Biochemist: The target is the bacterial CRISPR-associated endoribonuclease Cas2: MNMIVAYDIADPKRIAQVARILKDYGVRVQKSIFEVDAKGGIFADMKERVEKVIAPAEDGVKYFPLCRKCAGTVEIIGQGVYADPDEEYCIF

The starting antibody Fv, numbered sequentially along each chain, is: VH: QITLKESGPTLVKPTQTLTLTCTFSGFSVEDEPHRDSWIRQPPGKALEWLASIWNMGDKAYNPSLKSRLTVTKDTSKNQVVLTMTNMDPVDTATYYCARLGTDSDYYWGQGTLVTVSS VL: DIQMTQSPSSLSTSVGDRVTITCRASQDIDKYLAWYQQKPGKAPKLLIYDASTLQSGVASRFSGSGSGTDFTFTISSLQPEDVATYFCQQYLRMSPTFGQGTKLEIK

Here is the predicted structure of the unmutated complex.
Amino acid sequence: MNMIVAYDIADPKRIAQVARILKDYGVRVQKSIFEVDAKGGIFADMKERVEKVIAPAEDGVKYFPLCRKCAGTVEIIGQGVYADPDEEYCIF
Amino acid sequence: QITLKESGPTLVKPTQTLTLTCTFSGFSVEDEPHRDSWIRQPPGKALEWLASIWNMGDKAYNPSLKSRLTVTKDTSKNQVVLTMTNMDPVDTATYYCARLGTDSDYYWGQGTLVTVSS
Amino acid sequence: DIQMTQSPSSLSTSVGDRVTITCRASQDIDKYLAWYQQKPGKAPKLLIYDASTLQSGVASRFSGSGSGTDFTFTISSLQPEDVATYFCQQYLRMSPTFGQGTKLEIK
């Protein structure tokens, strides 16, 4: 993992779409936070897919690069991953 | 370490539909992030990306070929399938499947030559 | 589509020589360029990504530079095992495109 993606998205449908996209690059660790592998062109690819979904006037996405050393110092309390049962029952 | 193997016909007549299957074997990481792609190379020419499918099922297609291409994934069989309609002799190429995994790990199949002729 | 124009199309030189191959993109692709080596009958091998970053396990005689539209791949001292076709790939967008390649031979 070399990047944290944190988002604040106004529309539930767009939240689900962004979360689905980010699952192609990493794991959900909090309700609105993913840990991803986004080296090289993978980042450009991921960013393009997210940009096509979000509404910039209402939504925000932040990408926090992590160096290898910093990633190795992450401390976890609890499971360290997020299981969202609402994604299994999404009726949009 | 996973391995990828392309399978399907090696000779196709013009106008026919090509179906190629990529089978993944070895240790499986289907729950891990990945992007599976089909890429072709005509003899002596550049590689050309055809289609991709991500682990969650989203797809992307080469815009110039999009109307002819379908990519699907069957995780229970560890397979990714490419369908390309209306084949023409210009589509003669070696067809590769490839997986881009975590940490930019690239895995390529050996490729399969598909010849399109009457 | 972003077109990749590569030169020269072929190159014949001697062991120990410096080899330089160029790749030009039809629009600004920032640093999102890879260099591959392909030997006959085999799948491509990634050598360099992000224009200048050497892939793990790749010999240090290989290097890349450039950004934007103009990129250079260099072999500092050609070895016999380097006989292959070399090509660039852009990945600025989800639709990657490839250079046509440079066939490298030894005199």
């Amino acid at each position: 993992m070399n990047m944290i993606v944190a988002y604040d998205i106004a529309d539930p449908k767009r939240i689900a779409q962004v979360a689905r996209i980010l699952k192609d690059y990493g794991v959900r660790v909090q309700k609105s936070i993913f840990e991803v592998d986004a080296k090289g062109g993978i980042f450009a690819d991921m960013k393009e897919r997210v940009e096509k979904v979000i509404a910039p006037a209402e939504d925000g996405v932040k990408y926090f690069p992590l160096c290898r050393k910093c990633a190795g110092t992450v401390e976890i309390i609890g499971q360290g991953v997020y299981a969202d049962p609402d994604e299994e029952y999404c009726i949009f | 370490q996973i391995t990828l193997k392309e399978s399907g016909p090696t000779l196709v007549k013009p106008t026919q539909t090509l179906t190629l299957t990529c089978t993944f074997s070895g240790f499986s990481v289907e729950d891990e992030p990945h992007r599976d792609s089909w890429i072709r190379q005509p003899p002596g020419k550049a590689l050309e990306w055809l289609a991709s499918i991500w682990n969650m099922g989203d797809k992307a297609y080469n815009p110039s070929l999009k109307s002819r291409l379908t990519v699907t994934k069957d995780t229970s069989k560890n397979q990714v399938v490419l369908t390309m309609t209306n084949m023409d002799p210009v589509d003669t190429a070696t067809y590769y499947c490839a997986r881009l995994g975590t940490d930019s790990d690239y895995y390529w199949g050996q490729g399969t030559l598909v010849t399109v002729s009457s | 589509d972003i077109q990749m124009t590569q030169s020269p199309s072929s190159l014949s030189t001697s062991v120990g020589d410096r080899v330089t191959i160029t790749c030009r993109a039809s629009q600004d692709i920032d640093k999102y360029l890879a260099w591959y080596q392909q030997k006959p009958g085999k799948a491509p091998k990634l050598l360099i990504y992000d224009a200048s970053t050497l892939q793990s396990g790749v010999a240090s005689r290989f290097s890349g530079s450039g950004s934007g539209t103009d990129f250079t791949f260099t072999i500092s001292s050609l070895q016999p095992e380097d006989v292959a076709t070399y090509f660039c790939q852009q990945y600025l967008r989800m639709s990657p495109t490839f250079g046509q390649g440079t066939k490298l031979e030894i005199k």

All structures and effects on binding here are a prediction model's presumably reasonable guesses, not measurements.

What does VH L100F do?

Structural biologist: It ranks far worse than the start. VH L100, in CDR-H3, rests against I42 on a Cas2 helix. With phenylalanine the model cannot place the antibody reliably, so no contacts explain the loss.

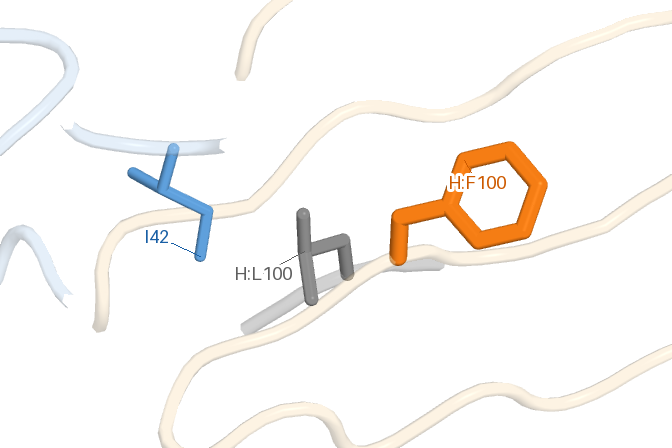
VH L100F beside Cas2 I42, with the old side chain gray, the new one orange and the target blue. These views use one predicted model apiece and draw its polar contacts as dashes; the text follows the consensus of the predictions, so the two can differ.

Biochemist: And VL Y91E, in CDR-L3?

Structural biologist: That comes out ahead in the prediction and becomes the incumbent. Tyrosine lies against Cas2 G40 and G41, whereas glutamate only grazes G41. Elsewhere, VH M56 gains packing on target R20. Perhaps a ring fits awkwardly against the backbone these glycines expose.

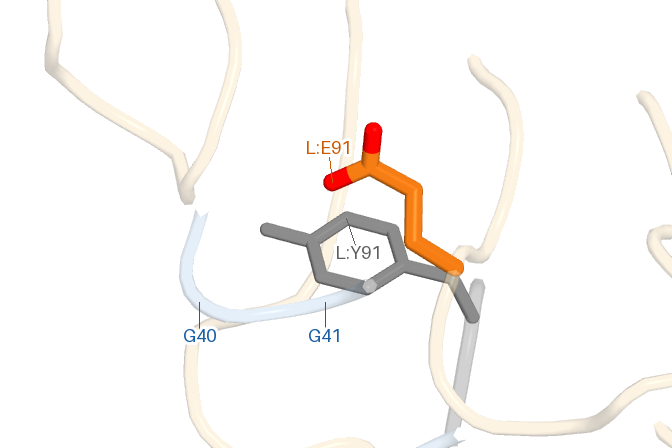
VL Y91E with Cas2 G40 and G41.

Biochemist: Keeping VL E91, what about VH R35S?

Structural biologist: The calculation strongly disfavors it. This CDR-H1 arginine forms a salt bridge with Cas2 D45. Serine has neither the charge nor the reach for that, and no dependable pose emerges.

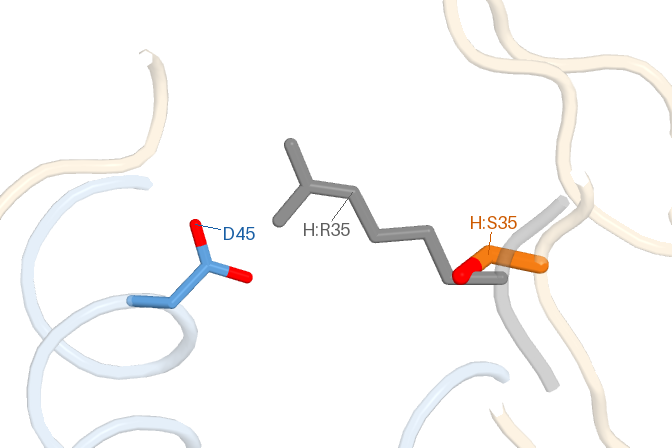
VH R35S laid onto the incumbent's pose, near Cas2 D45.

Biochemist: And VH R35Y?

Structural biologist: It also ranks far worse, with the complex left uncertain. Tyrosine offers length and a hydroxyl but no charge. Since small and large neutral residues both lose, I infer that the charge pairing with Cas2 D45 matters.

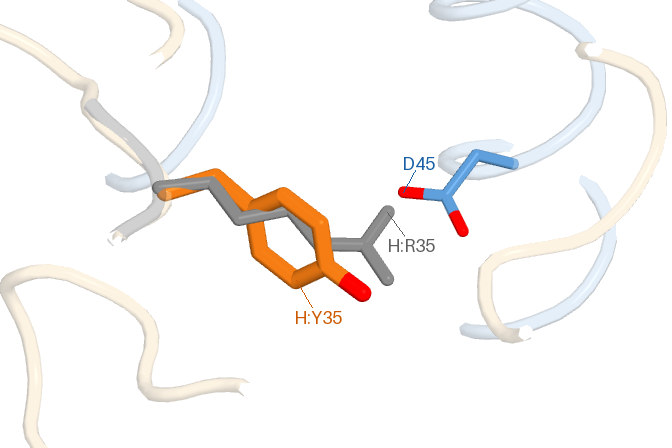
VH R35Y overlaid on the incumbent's pose, near Cas2 D45.

Biochemist: How does VL M94V fare?

Structural biologist: Predicted affinity is higher, making this the incumbent. Methionine at this CDR-L3 position packs only on Cas2 R49 in the previous incumbent. Valine meets target D45, E48 and R49, with a backbone hydrogen bond to E48, although VL Y32 loses target G41. A compact, branched residue may sit better on this helix, but methionine makes the same contacts in the starting design, so they are only a partial explanation.

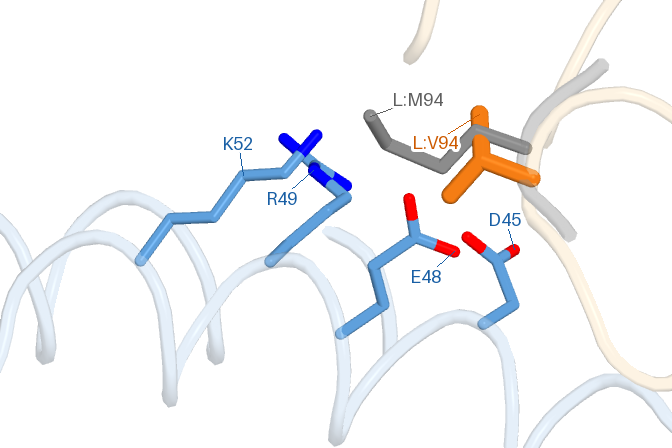
VL M94V with Cas2 D45, E48, R49 and K52.

Biochemist: What happens with VL D50S, in CDR-L2?

Structural biologist: It ranks about the same, so aspartate stays. Packing on Cas2 G40 dwindles to a glancing touch, which suggests that neither this contact nor the charge contributes much.

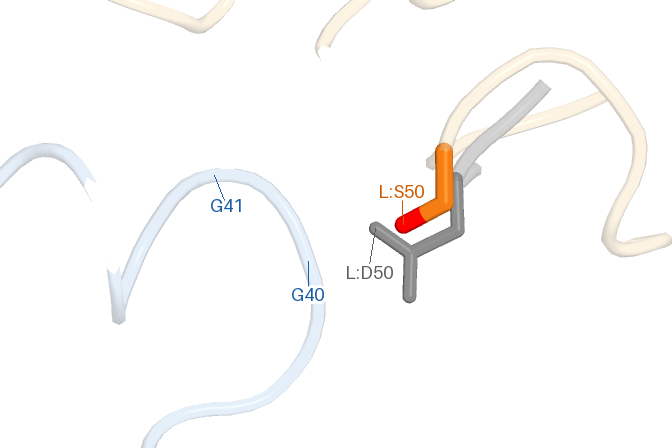
VL D50S beside Cas2 G40 and G41.

Biochemist: What about VH L100Y?

Structural biologist: It comes out level in the prediction, and leucine remains. Tyrosine keeps the packing on Cas2 I42 and hydrogen-bonds to the backbone of target K39, a residue that VH S104 and VL Y49 now also contact. Target G41 gains VL Y32 and loses VL E91. Given the phenylalanine result, the hydroxyl's bond may offset the cost of fitting a ring here.

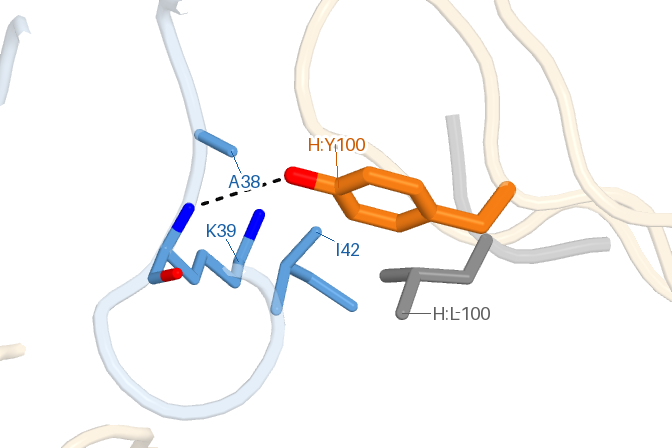
VH L100Y with Cas2 A38, K39 and I42.

Biochemist: And next door, VH G101T?

Structural biologist: Predicted affinity is essentially unchanged, so it isn't kept. Both residues merely brush Cas2 I42. VH T102 picks up target Y25 and A38, and VL Y32 replaces VL E91 on target G41, with no net benefit.

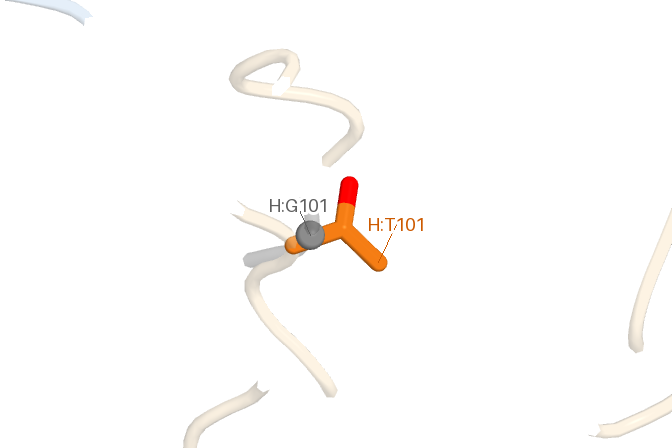
VH G101T, with no target residue close enough to draw.

Biochemist: Moving to CDR-H2, how does VH D58W do?

Structural biologist: It is much less likely to bind, by the model. Aspartate forms salt bridges with Cas2 R20 and R49, despite the like charge of target D24 nearby. Tryptophan removes the charge and adds bulk, and no convincing arrangement is found.

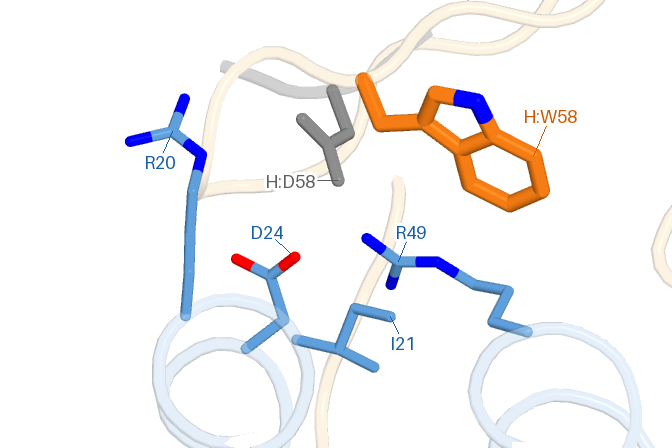
VH D58W laid onto the incumbent's pose, among Cas2 R20, I21, D24 and R49.

Biochemist: And VL Y32N, in CDR-L1?

Structural biologist: That design falls far behind in the prediction. Tyrosine covers Cas2 G40 and A44, while asparagine leaves the docking uncertain. These small target residues probably offer a flat patch that suits a broad ring at this position.

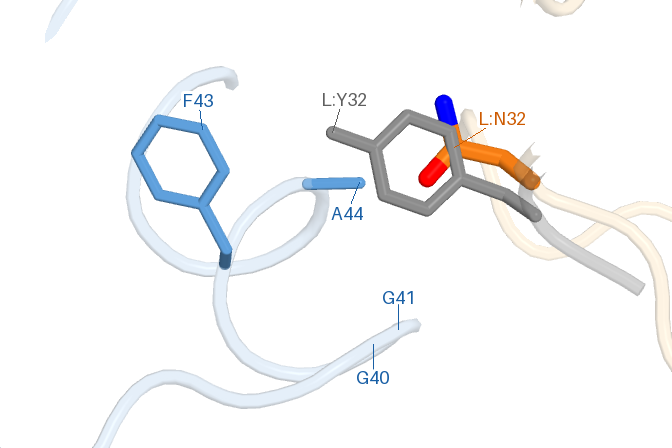
VL Y32N with Cas2 G40, G41, F43 and A44.

Biochemist: What does VH D58K give?

Structural biologist: A far worse ranking, without a trustworthy pose. Lysine would put positive charge beside Cas2 R20 and R49. Together with the tryptophan result, that points to a need for the acid.

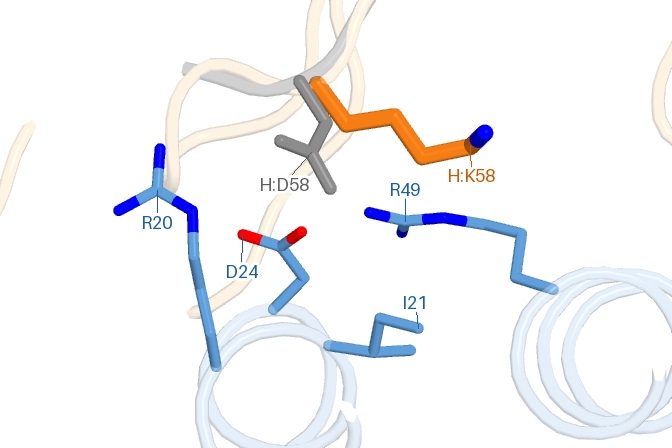
VH D58K overlaid on the incumbent's pose, among Cas2 R20, I21, D24 and R49.

Biochemist: How about VH W54R?

Structural biologist: It is heavily disfavored by the calculation. This CDR-H2 tryptophan lies against Cas2 D24 and R49 and hydrogen-bonds to target Y25. The arginine design has no well-defined placement, possibly because it loses the ring's surface and repels target R49.

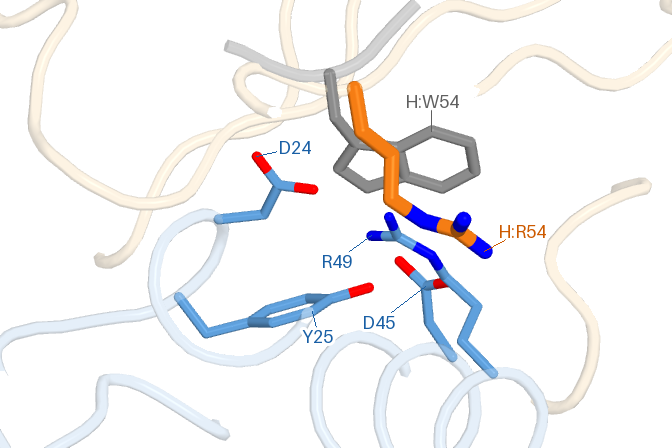
VH W54R laid onto the incumbent's pose, with Cas2 D24, Y25, D45 and R49.

Biochemist: And VH M56D, in the same loop?

Structural biologist: Predicted affinity is far lower. Methionine spreads over Cas2 R20, K23 and D24, and its backbone hydrogen-bonds to R20 and D24. Aspartate would presumably lose packing and repel target D24, though the modelled complex is too uncertain to show it.

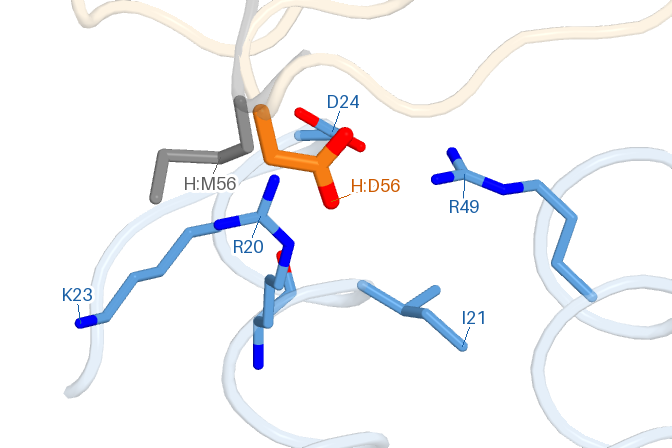
VH M56D overlaid on the incumbent's pose, with Cas2 R20, I21, K23, D24 and R49.

Biochemist: Back in CDR-H3, what about VH T102P?

Structural biologist: It ranks worse. Both residues only skim Cas2 D37, so the contacts don't explain it. Proline may constrain the loop unfavorably.

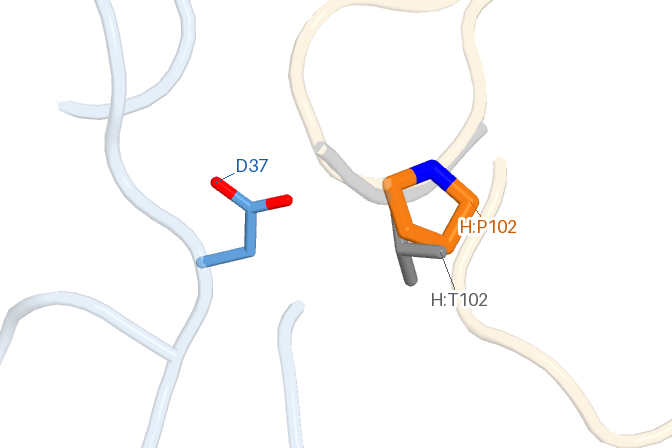
VH T102P near Cas2 D37.

Biochemist: What if VL E91Y restores the tyrosine, with VL V94 present?

Structural biologist: That comes out far behind in the prediction. Glutamate packs on Cas2 G41, and tyrosine adds target G40, yet the extra contact doesn't help. This fits the idea that the ring is poorly accommodated.

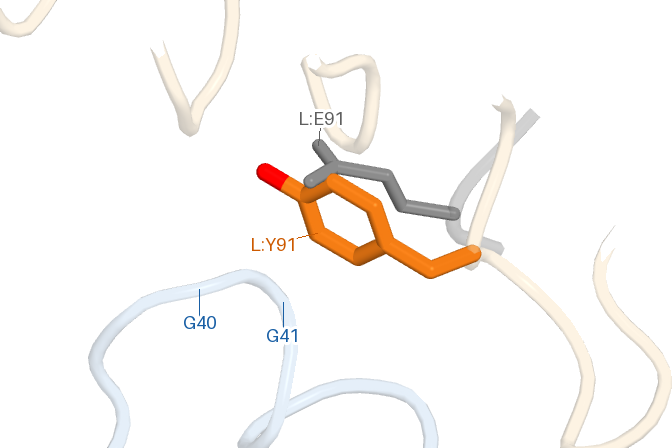
VL E91Y beside Cas2 G40 and G41.

Biochemist: And VH S104Y?

Structural biologist: The calculation favors it, and it becomes the incumbent. Serine in this CDR-H3 position hardly reaches Cas2 K39. Tyrosine packs against target K39 and I42 and hydrogen-bonds to the backbone of G41. VH T102 also gains packing on target D37, and VL Y32 on target G41, while VH D58 loses its salt bridge to target R20. The ring probably fills unused space along the lysine and isoleucine carbons, with its hydroxyl as an anchor.

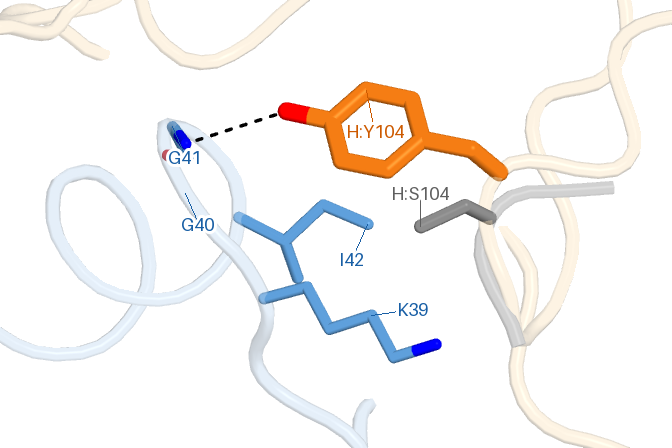
VH S104Y with Cas2 K39, G40, G41 and I42.

Biochemist: On that incumbent, what does VL V94L do?

Structural biologist: It is about as likely to bind, by the model, so valine stays. Leucine retains packing on Cas2 D45, E48 and R49 and the backbone hydrogen bond to E48, but loses valine's to D45. VH D58 regains target R20, and VH D103 makes a backbone hydrogen bond to target D37, bringing like charges close. These changes may cancel.

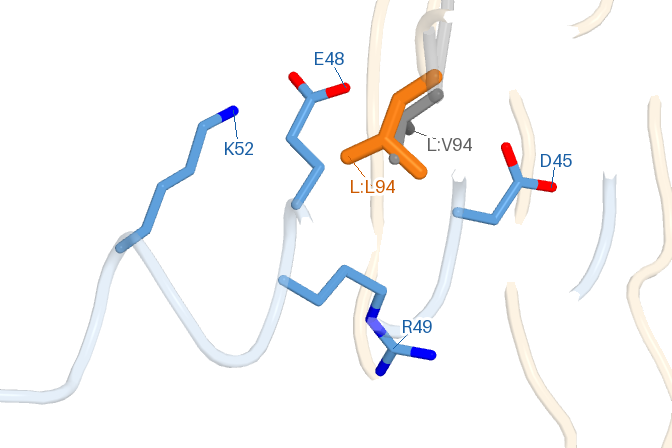
VL V94L with Cas2 D45, E48, R49 and K52.

Biochemist: And VL E91Y with VH Y104 present?

Structural biologist: Again it ranks far worse. Tyrosine adds Cas2 G40 to the G41 contact, but VL D50 loses target G40, VH N55 loses its backbone hydrogen bond to target D24, and VH D103 approaches the like-charged target D37. Gains by VH P33 on target G26 and VH D58 on target R20 apparently don't compensate. The ring may shift how the whole antibody sits.

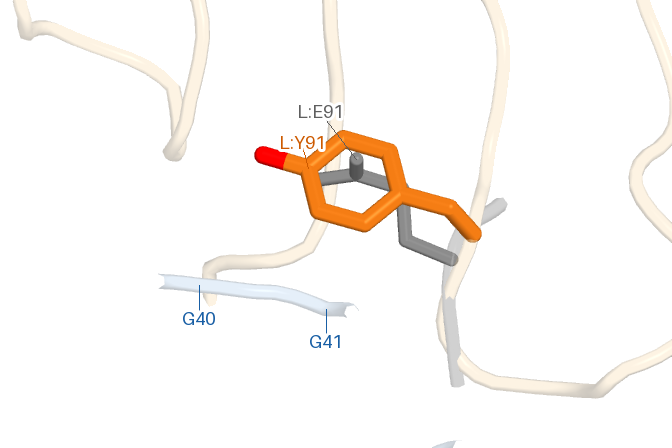
VL E91Y near Cas2 G40 and G41.

Biochemist: Which design is best overall?

Structural biologist: The one with the substitutions VH S104Y and VL Y91E/M94V, which ranks far better than the start and has a confidently predicted interface: VH: QITLKESGPTLVKPTQTLTLTCTFSGFSVEDEPHRDSWIRQPPGKALEWLASIWNMGDKAYNPSLKSRLTVTKDTSKNQVVLTMTNMDPVDTATYYCARLGTDYDYYWGQGTLVTVSS VL: DIQMTQSPSSLSTSVGDRVTITCRASQDIDKYLAWYQQKPGKAPKLLIYDASTLQSGVASRFSGSGSGTDFTFTISSLQPEDVATYFCQQELRVSPTFGQGTKLEIK

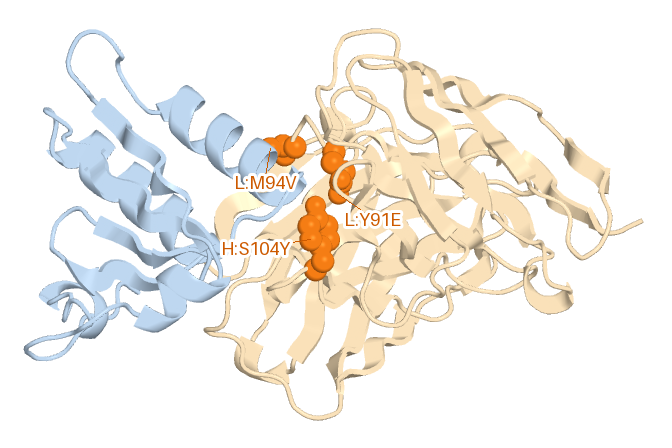
The whole final complex, with Cas2 pale blue, the antibody pale orange and the side chains of VH S104Y and VL Y91E/M94V as orange spheres.

Biochemist: So what does this target want from a binder?

Structural biologist: The predictions favor complementary charges, with VH R35 facing Cas2 D45 and VH D58 facing Cas2 R49. They favor broad packing from VH W54 and M56 around target D24, and tyrosines at VL 32, over target G40, G41 and A44, and at VH 104, against target K39 and I42. VL 94 suits a branched aliphatic residue, valine or leucine. VH 100 accepts leucine or tyrosine against target I42, but not phenylalanine.

They disfavor removing the charge at VH 35 or 58, putting arginine at VH 54 or aspartate at VH 56, shrinking VL 32 to asparagine, and placing proline at VH 102. VL 50 and VH 101 tolerate the substitutions tried. At VL 91, glutamate is consistently preferred to tyrosine even though it touches less of Cas2, so more contact does not by itself mean higher predicted affinity.